Client: What are the target and the starting nanobody?

Consultant: The target is a bacterial isochorismatase family protein: MELEGLLPRGTTALVVVDIQEKLFPHVQQGEKILANSLKVIEFCKRLEIPILVTEQYPKGLGASLPVVKEALGDEYRPIPKTAFSCFGEPEFVTALEELDVETLVLIGIETHVCVLQTALVGMAGDYDIMVLADCVSSRDTLNHELGLRRLGDEGALIGSSEMFFYEMLVAAKTDDHKAVFDLLK

The nanobody starts as: QVQLVESGGGLVQTGGSLRLSCAASGRTSIIGTMGWFRQAPGKEREFVSSIILSDGSTFYANSVKGRFTISRDNAKNTVYLQMNSLKAEDTAVYYCAAIVGGPYLSDDESRYAYWGQGTQVTVSS

This is the structural model for those sequences.
């Protein structure tokens, strides 16, 4: 199948991977990628882009960060998992199928573990995958960089939150663009 | 968005054979592993066999080793369960199931995201 160019707004979902209390303090550049991730979450909420949220073993690793829960609001319906790939959790598969989407935009941690494995399985299942490089991180910079390289080599689109925003908007001076303009600064 | 449909069940005498089929449709490329479970009346569902679609590696419950063979035809998105030397205790509804993603074998039904509706196998004396 040939790609049509820009990411398809109507069949895109955001996947927030494991931004949790006991995991997140250990990642590199956490403050920056958290700020970017919160903008992405708010953007998706305003434009009614579906959001799925996962938590790795939350009994031991805690829930999503309080600021992430607050940003998600009613969309905070976390899917707990012990598999590294989100697809290894049947509840995630069921929730994803209910959305009827073809493209997954991934943010969260760790780039080289759960983000990577989720992307690899998704691509094997013919999902188009975009990873927002400014919204993912790992405990170690080399693993993060190798994670992004592996993702790109396997066919994932490696981009930024700003690339994602403008691909979803397509044109200036629309109702959508006005609704999220404060996030684009 | 994957559907699994079993077929090939029926009535067979002890010592006989049946071949079950499970056809997958929809987003089948996401499936890494397929398997068979069975449930006899009044009993819990139990693992029978599984196969990794990419390399054909298989795993069997001890109760069926040597009698049952799982195989796949990836061009048809179908797995098969060849059941030989059938016993009365093999009587059950047989379910096809699938694991999304990574190629690993598992007898844990909680790992399987997709399930068929089942096909009845009855072994009579």
């Amino acid at each position: 199948m040939e790609l049509e160019g820009l990411l398809p707004r109507g069949t895109t979902a955001l996947v927030v991977v494991d931004i949790q209390e006991k995991l997140f303090p250990h990642v590199q550049q956490g403050e920056k990628i958290l700020a970017n991730s919160l903008k992405v979450i708010e953007f998706c909420k305003r434009l009614e882009i579906p959001i799925l949220v996962t938590e790795q073993y939350p009994k031991g690793l805690g829930a999503s960060l309080p600021v992430v829960k607050e940003a998600l609001g009613d969309e905070y319906r976390p899917i707990p998992k012990t598999a590294f790939s989100c697809f290894g959790e049947p509840e995630f598969v069921t929730a994803l199928e209910e959305l009827d989407v073809e493209t997954l935009v991934l943010i969260g941690i760790e780039t080289h573990v759960c983000v990577l494995q989720t992307a690899l399985v998704g691509m094997a299942g013919d999902y188009d995958i975009m990873v927002l490089a400014d919204c993912v991180s790992s405990r170690d910079t080399l693993n993060h960089e190798l994670g992004l390289r592996r993702l790109g080599d396997e066919g994932a689109l490696i981009g930024s939150s700003e690339m994602f925003f403008y691909e979803m908007l397509v044109a200036a001076k629309t109702d959508d663009h006005k609704a999220v303009f404060d996030l684009l600064k | 968005q994957v559907q699994l449909v079993e077929s090939g069940g029926g009535l067979v005498q002890t010592g006989g054979s049946l071949r079950l089929s499970c056809a997958a449709s929809g987003r089948t490329s996401i499936i890494g592993t397929m398997g068979w479970f069975r449930q006899a009346p009044g009993k819990e569902r139990e693992f029978v066999s599984s196969i990794i679609l990419s390399d054909g590696s298989t795993f069997y419950a001890n109760s069926v080793k040597g009698r049952f063979t799982i195989s796949r035809d990836n061009a048809k998105n179908t797995v098969y369960l060849q059941m030989n030397s059938l016993k009365a205790e093999d009587t059950a509804v047989y379910y096809c199931a699938a694991i999304v993603g990574g190629p690993y074998l598992s007898d844990d039904e909680s790992r399987y995201a997709y399930w068929g509706q089942g096909t009845q196998v009855t072994v009579s004396s």

Numbering runs sequentially along each chain, without an antibody scheme. All structures and binding effects here are computed, not measured.

Client: Where does it sit?

Consultant: On a patch of helices and loops. The binder's CDR1 meets target F87, V121, G125 and Y127, while CDR3 lies against F87, P90, V93 and E97. Framework Q1 also touches E97. Each round is compared with the template, the best design so far.

Client: What does S29N/Y114K do to affinity?

Consultant: It is predicted to reduce it. Binder S29 only grazes the target, but Y114 rests on V93 and E97 and hydrogen-bonds to E97. Lysine could pair with that glutamate but lacks a ring for packing. The variant has no reliable placement, so its new contacts are unknown.

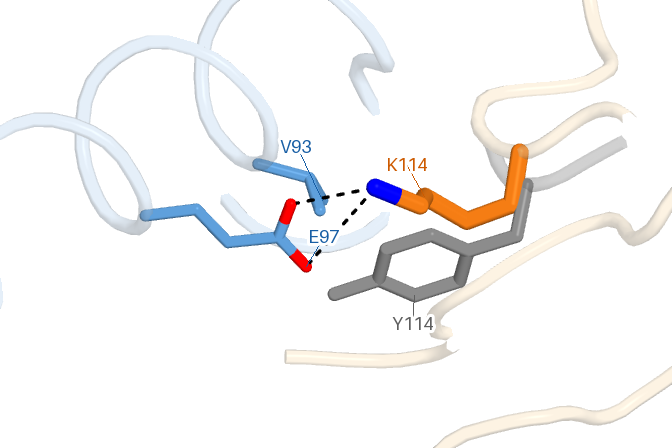
Y114K beside target V93 and E97, with the old side chain gray, the new orange and target residues blue. Here and below, any dashes link polar atoms that lie close in one sampled model; the text counts only contacts that most of the models share.

Client: What's the effect of R27S/S110Y/A113E?

Consultant: Negative, strongly so in the prediction, with no dependable pose. Binder R27 hydrogen-bonds to the target's G125 backbone and lies against Y127, probably beyond serine's reach. S110 merely brushes P90, while A113E puts a charge where alanine meets nonpolar P90 and V93.

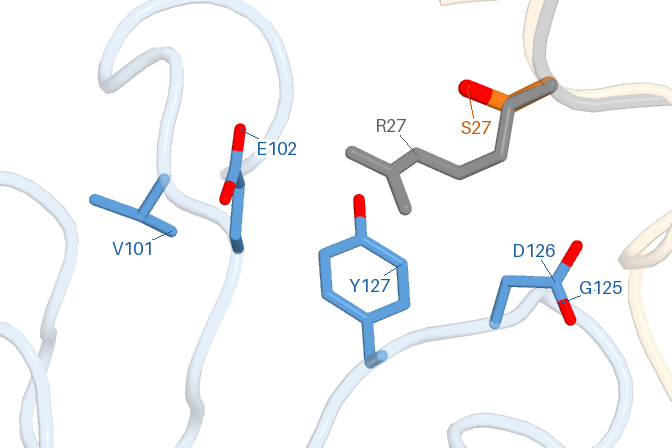
R27S overlaid on the template pose, near target G125, D126 and Y127.

Client: Suppose R27W/S110E were present. Would this be a poorer binder?

Consultant: Yes, a much poorer one is predicted, and its position is uncertain. Tryptophan offers bulk but may not reproduce arginine's backbone hydrogen bond. Glutamate at binder 110 could be repelled by nearby target E89.

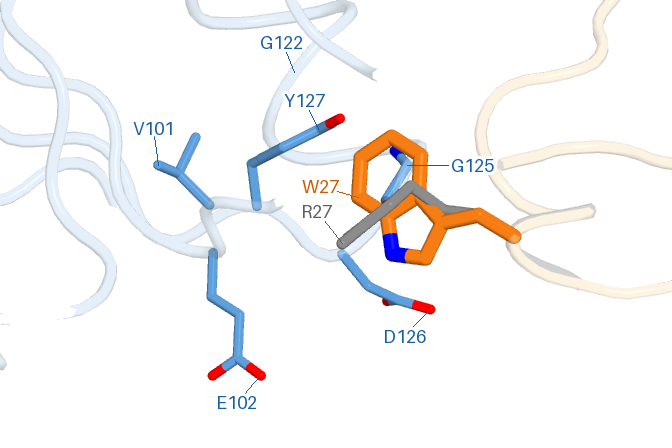
R27W overlaid on the template pose, near target G125, D126 and Y127.

Client: Should S54K/V100F/G101N be avoided?

Consultant: Yes, predicted binding drops sharply and no clear pose emerges. Binder S54, in CDR2, has no steady contact. V100 sits against target F87 and V93, and G101 skims V121, so larger residues there may crowd the surface.

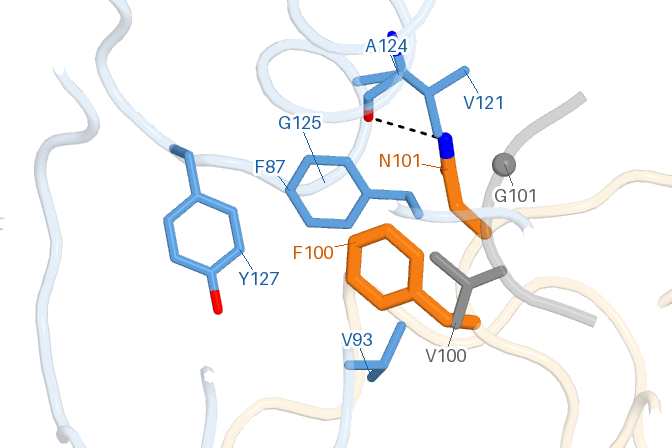
V100F and G101N near target F87, V93 and V121.

Client: How would binding shift with S110Y/Y112L?

Consultant: It would likely weaken greatly. Both binder positions only graze target P90, and the variant cannot be placed confidently, so contacts don't explain the loss.

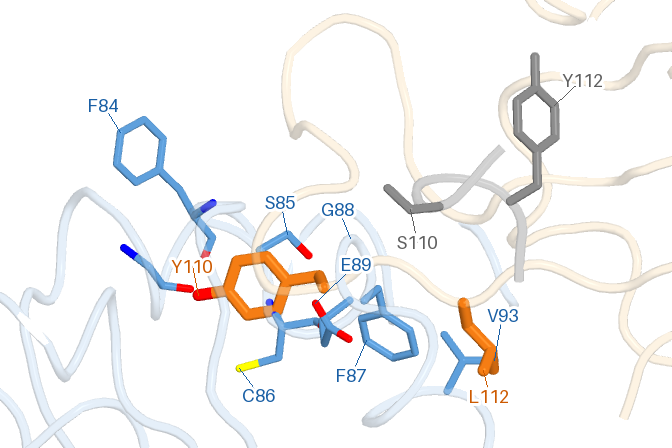
S110Y and Y112L overlaid on the template pose, near target F87, G88 and E89.

Client: True or false: S29A/I30Q/G101N makes it a weaker binder.

Consultant: True, much weaker in the model, with no settled pose. Binder 29 and 101 touch lightly, but I30 nestles against target F87, V121 and G125. Polar glutamine plausibly suits that greasy patch poorly, though it isn't changed alone.

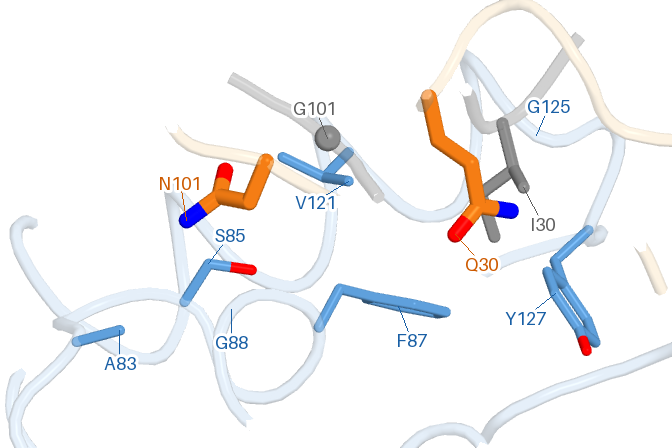
I30Q and G101N near target F87, V121 and G125.

Client: What does S29G/V100A/S110Y do to affinity?

Consultant: It raises predicted affinity greatly, and this becomes the template. Binder G29 still brushes target A124 and G125, A100 touches F87 and V93 more lightly than valine, and Y110 only skims P90. Elsewhere, R27 gains a hydrogen bond to the D126 backbone, while I30 stops pressing on G125. Smaller residues may let the loops settle better, but no single substitution can take the credit.

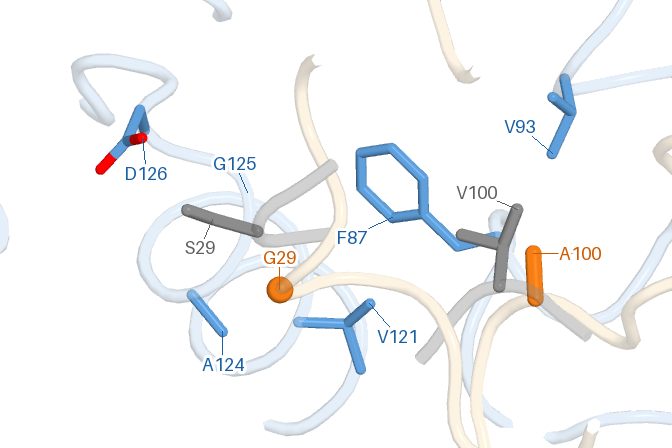
V100A and S29G near target F87, V93, A124 and G125.

Client: And the effect of R111F/Y114H?

Consultant: Positive, by prediction, so both are carried forward. Binder 111 trades a hydrogen bond to target T82 for slight contact with P90. The smaller ring of H114 leaves V93 but still lies against E97 and hydrogen-bonds to it. Q1 gains a hydrogen bond to the E97 backbone, and in this template Y110 hydrogen-bonds to E89 and rests on E89 and P90. The benefit may come from these neighboring adjustments.

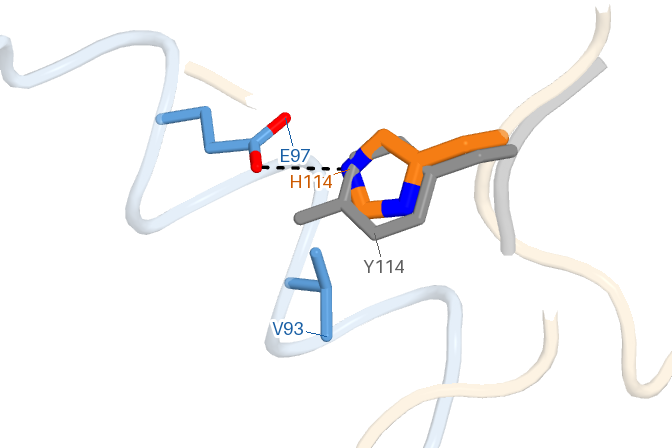
Y114H beside target V93 and E97.

Client: Suppose G101R/F111W/A113M were present. Would it bind more poorly?

Consultant: Yes, far more poorly in the prediction, without a trustworthy pose. Binder G101 lies near target F87 and V121, F111 near P90, and A113 against P90 and V93. All three grow, so crowding is plausible.

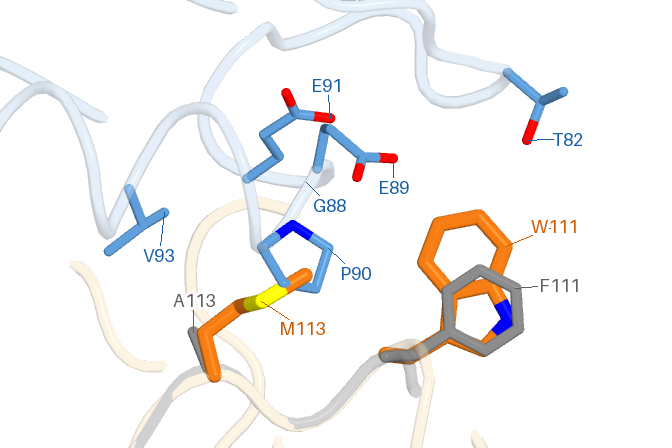
A113M and F111W overlaid on the template pose, near target P90 and V93.

Client: Should I30K/Y110R be avoided?

Consultant: Yes, computed binding falls steeply and the placement becomes unclear. Lysine brings charge to where binder I30 meets target F87 and V121. Arginine could pair with E89, but gives up the tyrosine ring lying on P90.

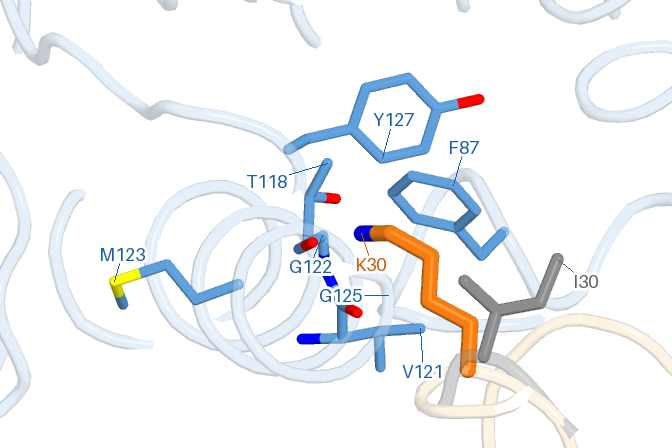
I30K overlaid on the template pose, near target F87 and V121.

Client: How would binding shift with R27Y/I30P/Y110N?

Consultant: It is expected to weaken greatly, with no convincing pose. This replaces the binder's hydrogen-bond donors to target G125, D126 and E89, along with the isoleucine on F87. Proline may also distort CDR1.

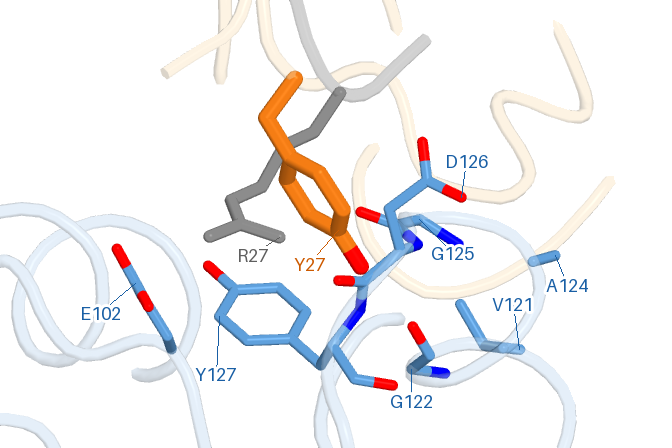
R27Y overlaid on the template pose, near target G125, D126 and Y127.

Client: True or false: R27Q/A100L/A113V makes it weaker.

Consultant: True, it is predicted to be far weaker, and its placement is unresolved. Glutamine can donate hydrogen bonds, but is shorter than arginine and uncharged. The binder's two alanines flank target V93, where branched side chains may not fit.

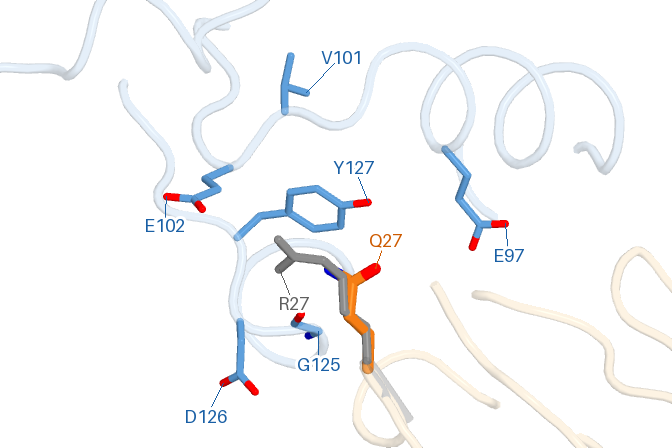
R27Q overlaid on the template pose, near target G125, D126 and Y127.

Client: What does R27L/G29R do to affinity?

Consultant: It reduces predicted affinity sharply, leaving no firm pose. Leucine's side chain cannot hydrogen-bond to the target backbone. Arginine at binder 29, where glycine skims A124 and G125, doesn't compensate and may be too bulky.

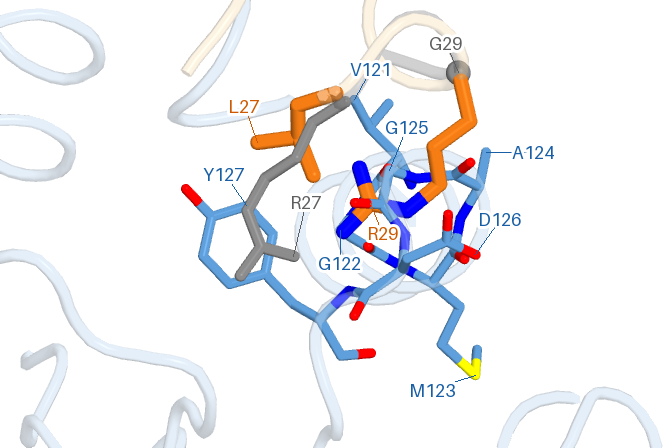
R27L and G29R overlaid on the template pose, near target A124, G125 and Y127.

Client: What's the effect of R27I/Y104L?

Consultant: Negative, heavily so in the model, again without a reliable pose. Binder Y104 only brushes target G88, so losing R27's hydrogen bonds is the likelier cause, although Y104 might support CDR3's shape.

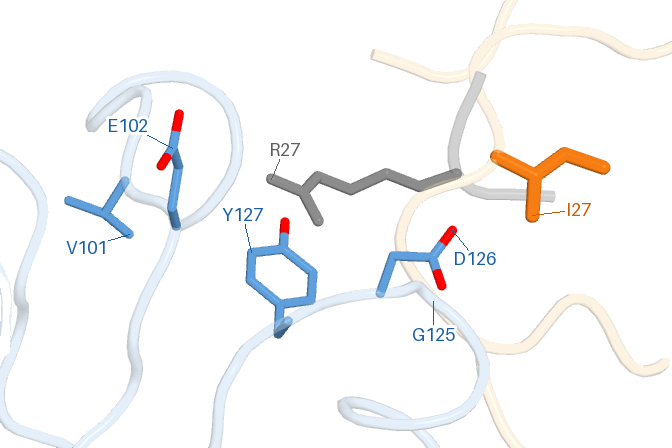
R27I overlaid on the template pose, near target G125, D126 and Y127.

Client: Suppose R27V/H114R were present. Would it be a poorer binder?

Consultant: Yes, predicted to be far poorer, with its position in doubt. Valine is short and nonpolar where R27 reaches the target backbone. Arginine at binder 114 could pair with E97, as histidine does through a hydrogen bond, but it doesn't rescue the variant.

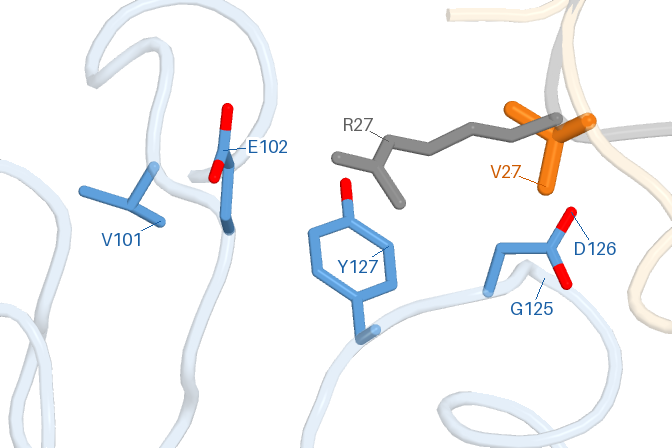
R27V overlaid on the template pose, near target G125, D126 and Y127.

Client: Which design comes out best?

Consultant: The one carrying S29G/V100A/S110Y/R111F/Y114H. It is predicted to bind far better than the start, with moderate confidence in its interface: QVQLVESGGGLVQTGGSLRLSCAASGRTGIIGTMGWFRQAPGKEREFVSSIILSDGSTFYANSVKGRFTISRDNAKNTVYLQMNSLKAEDTAVYYCAAIAGGPYLSDDEYFYAHWGQGTQVTVSS

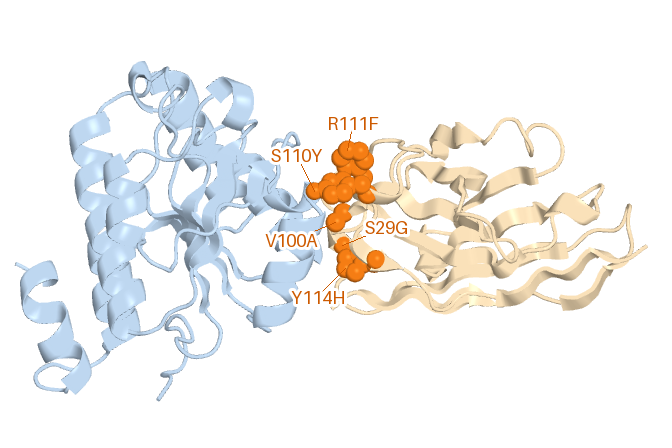
The final complex, target pale blue and binder pale orange, with side chains that differ from the start as orange spheres.

Client: What does this target want from a binder?

Consultant: The predictions favor arginine at binder 27, reaching the backbone of target G125 and D126, and nonpolar isoleucine at 30, against F87 and V121. In CDR3 they favor tyrosine at 110 on E89 and P90, alanine at 113 on P90 and V93, and a hydrogen-bonding ring such as histidine at 114, which shares E97 with Q1.

They disfavor replacing R27, putting polar residues at 30, or adding bulk at 29, 100, 101 and 113. Variants with lysine or arginine at 110 or 114 also fare poorly, despite the nearby glutamates. These are inferences from combined substitutions, and context matters: S110Y appears both in large predicted losses and in the largest gain.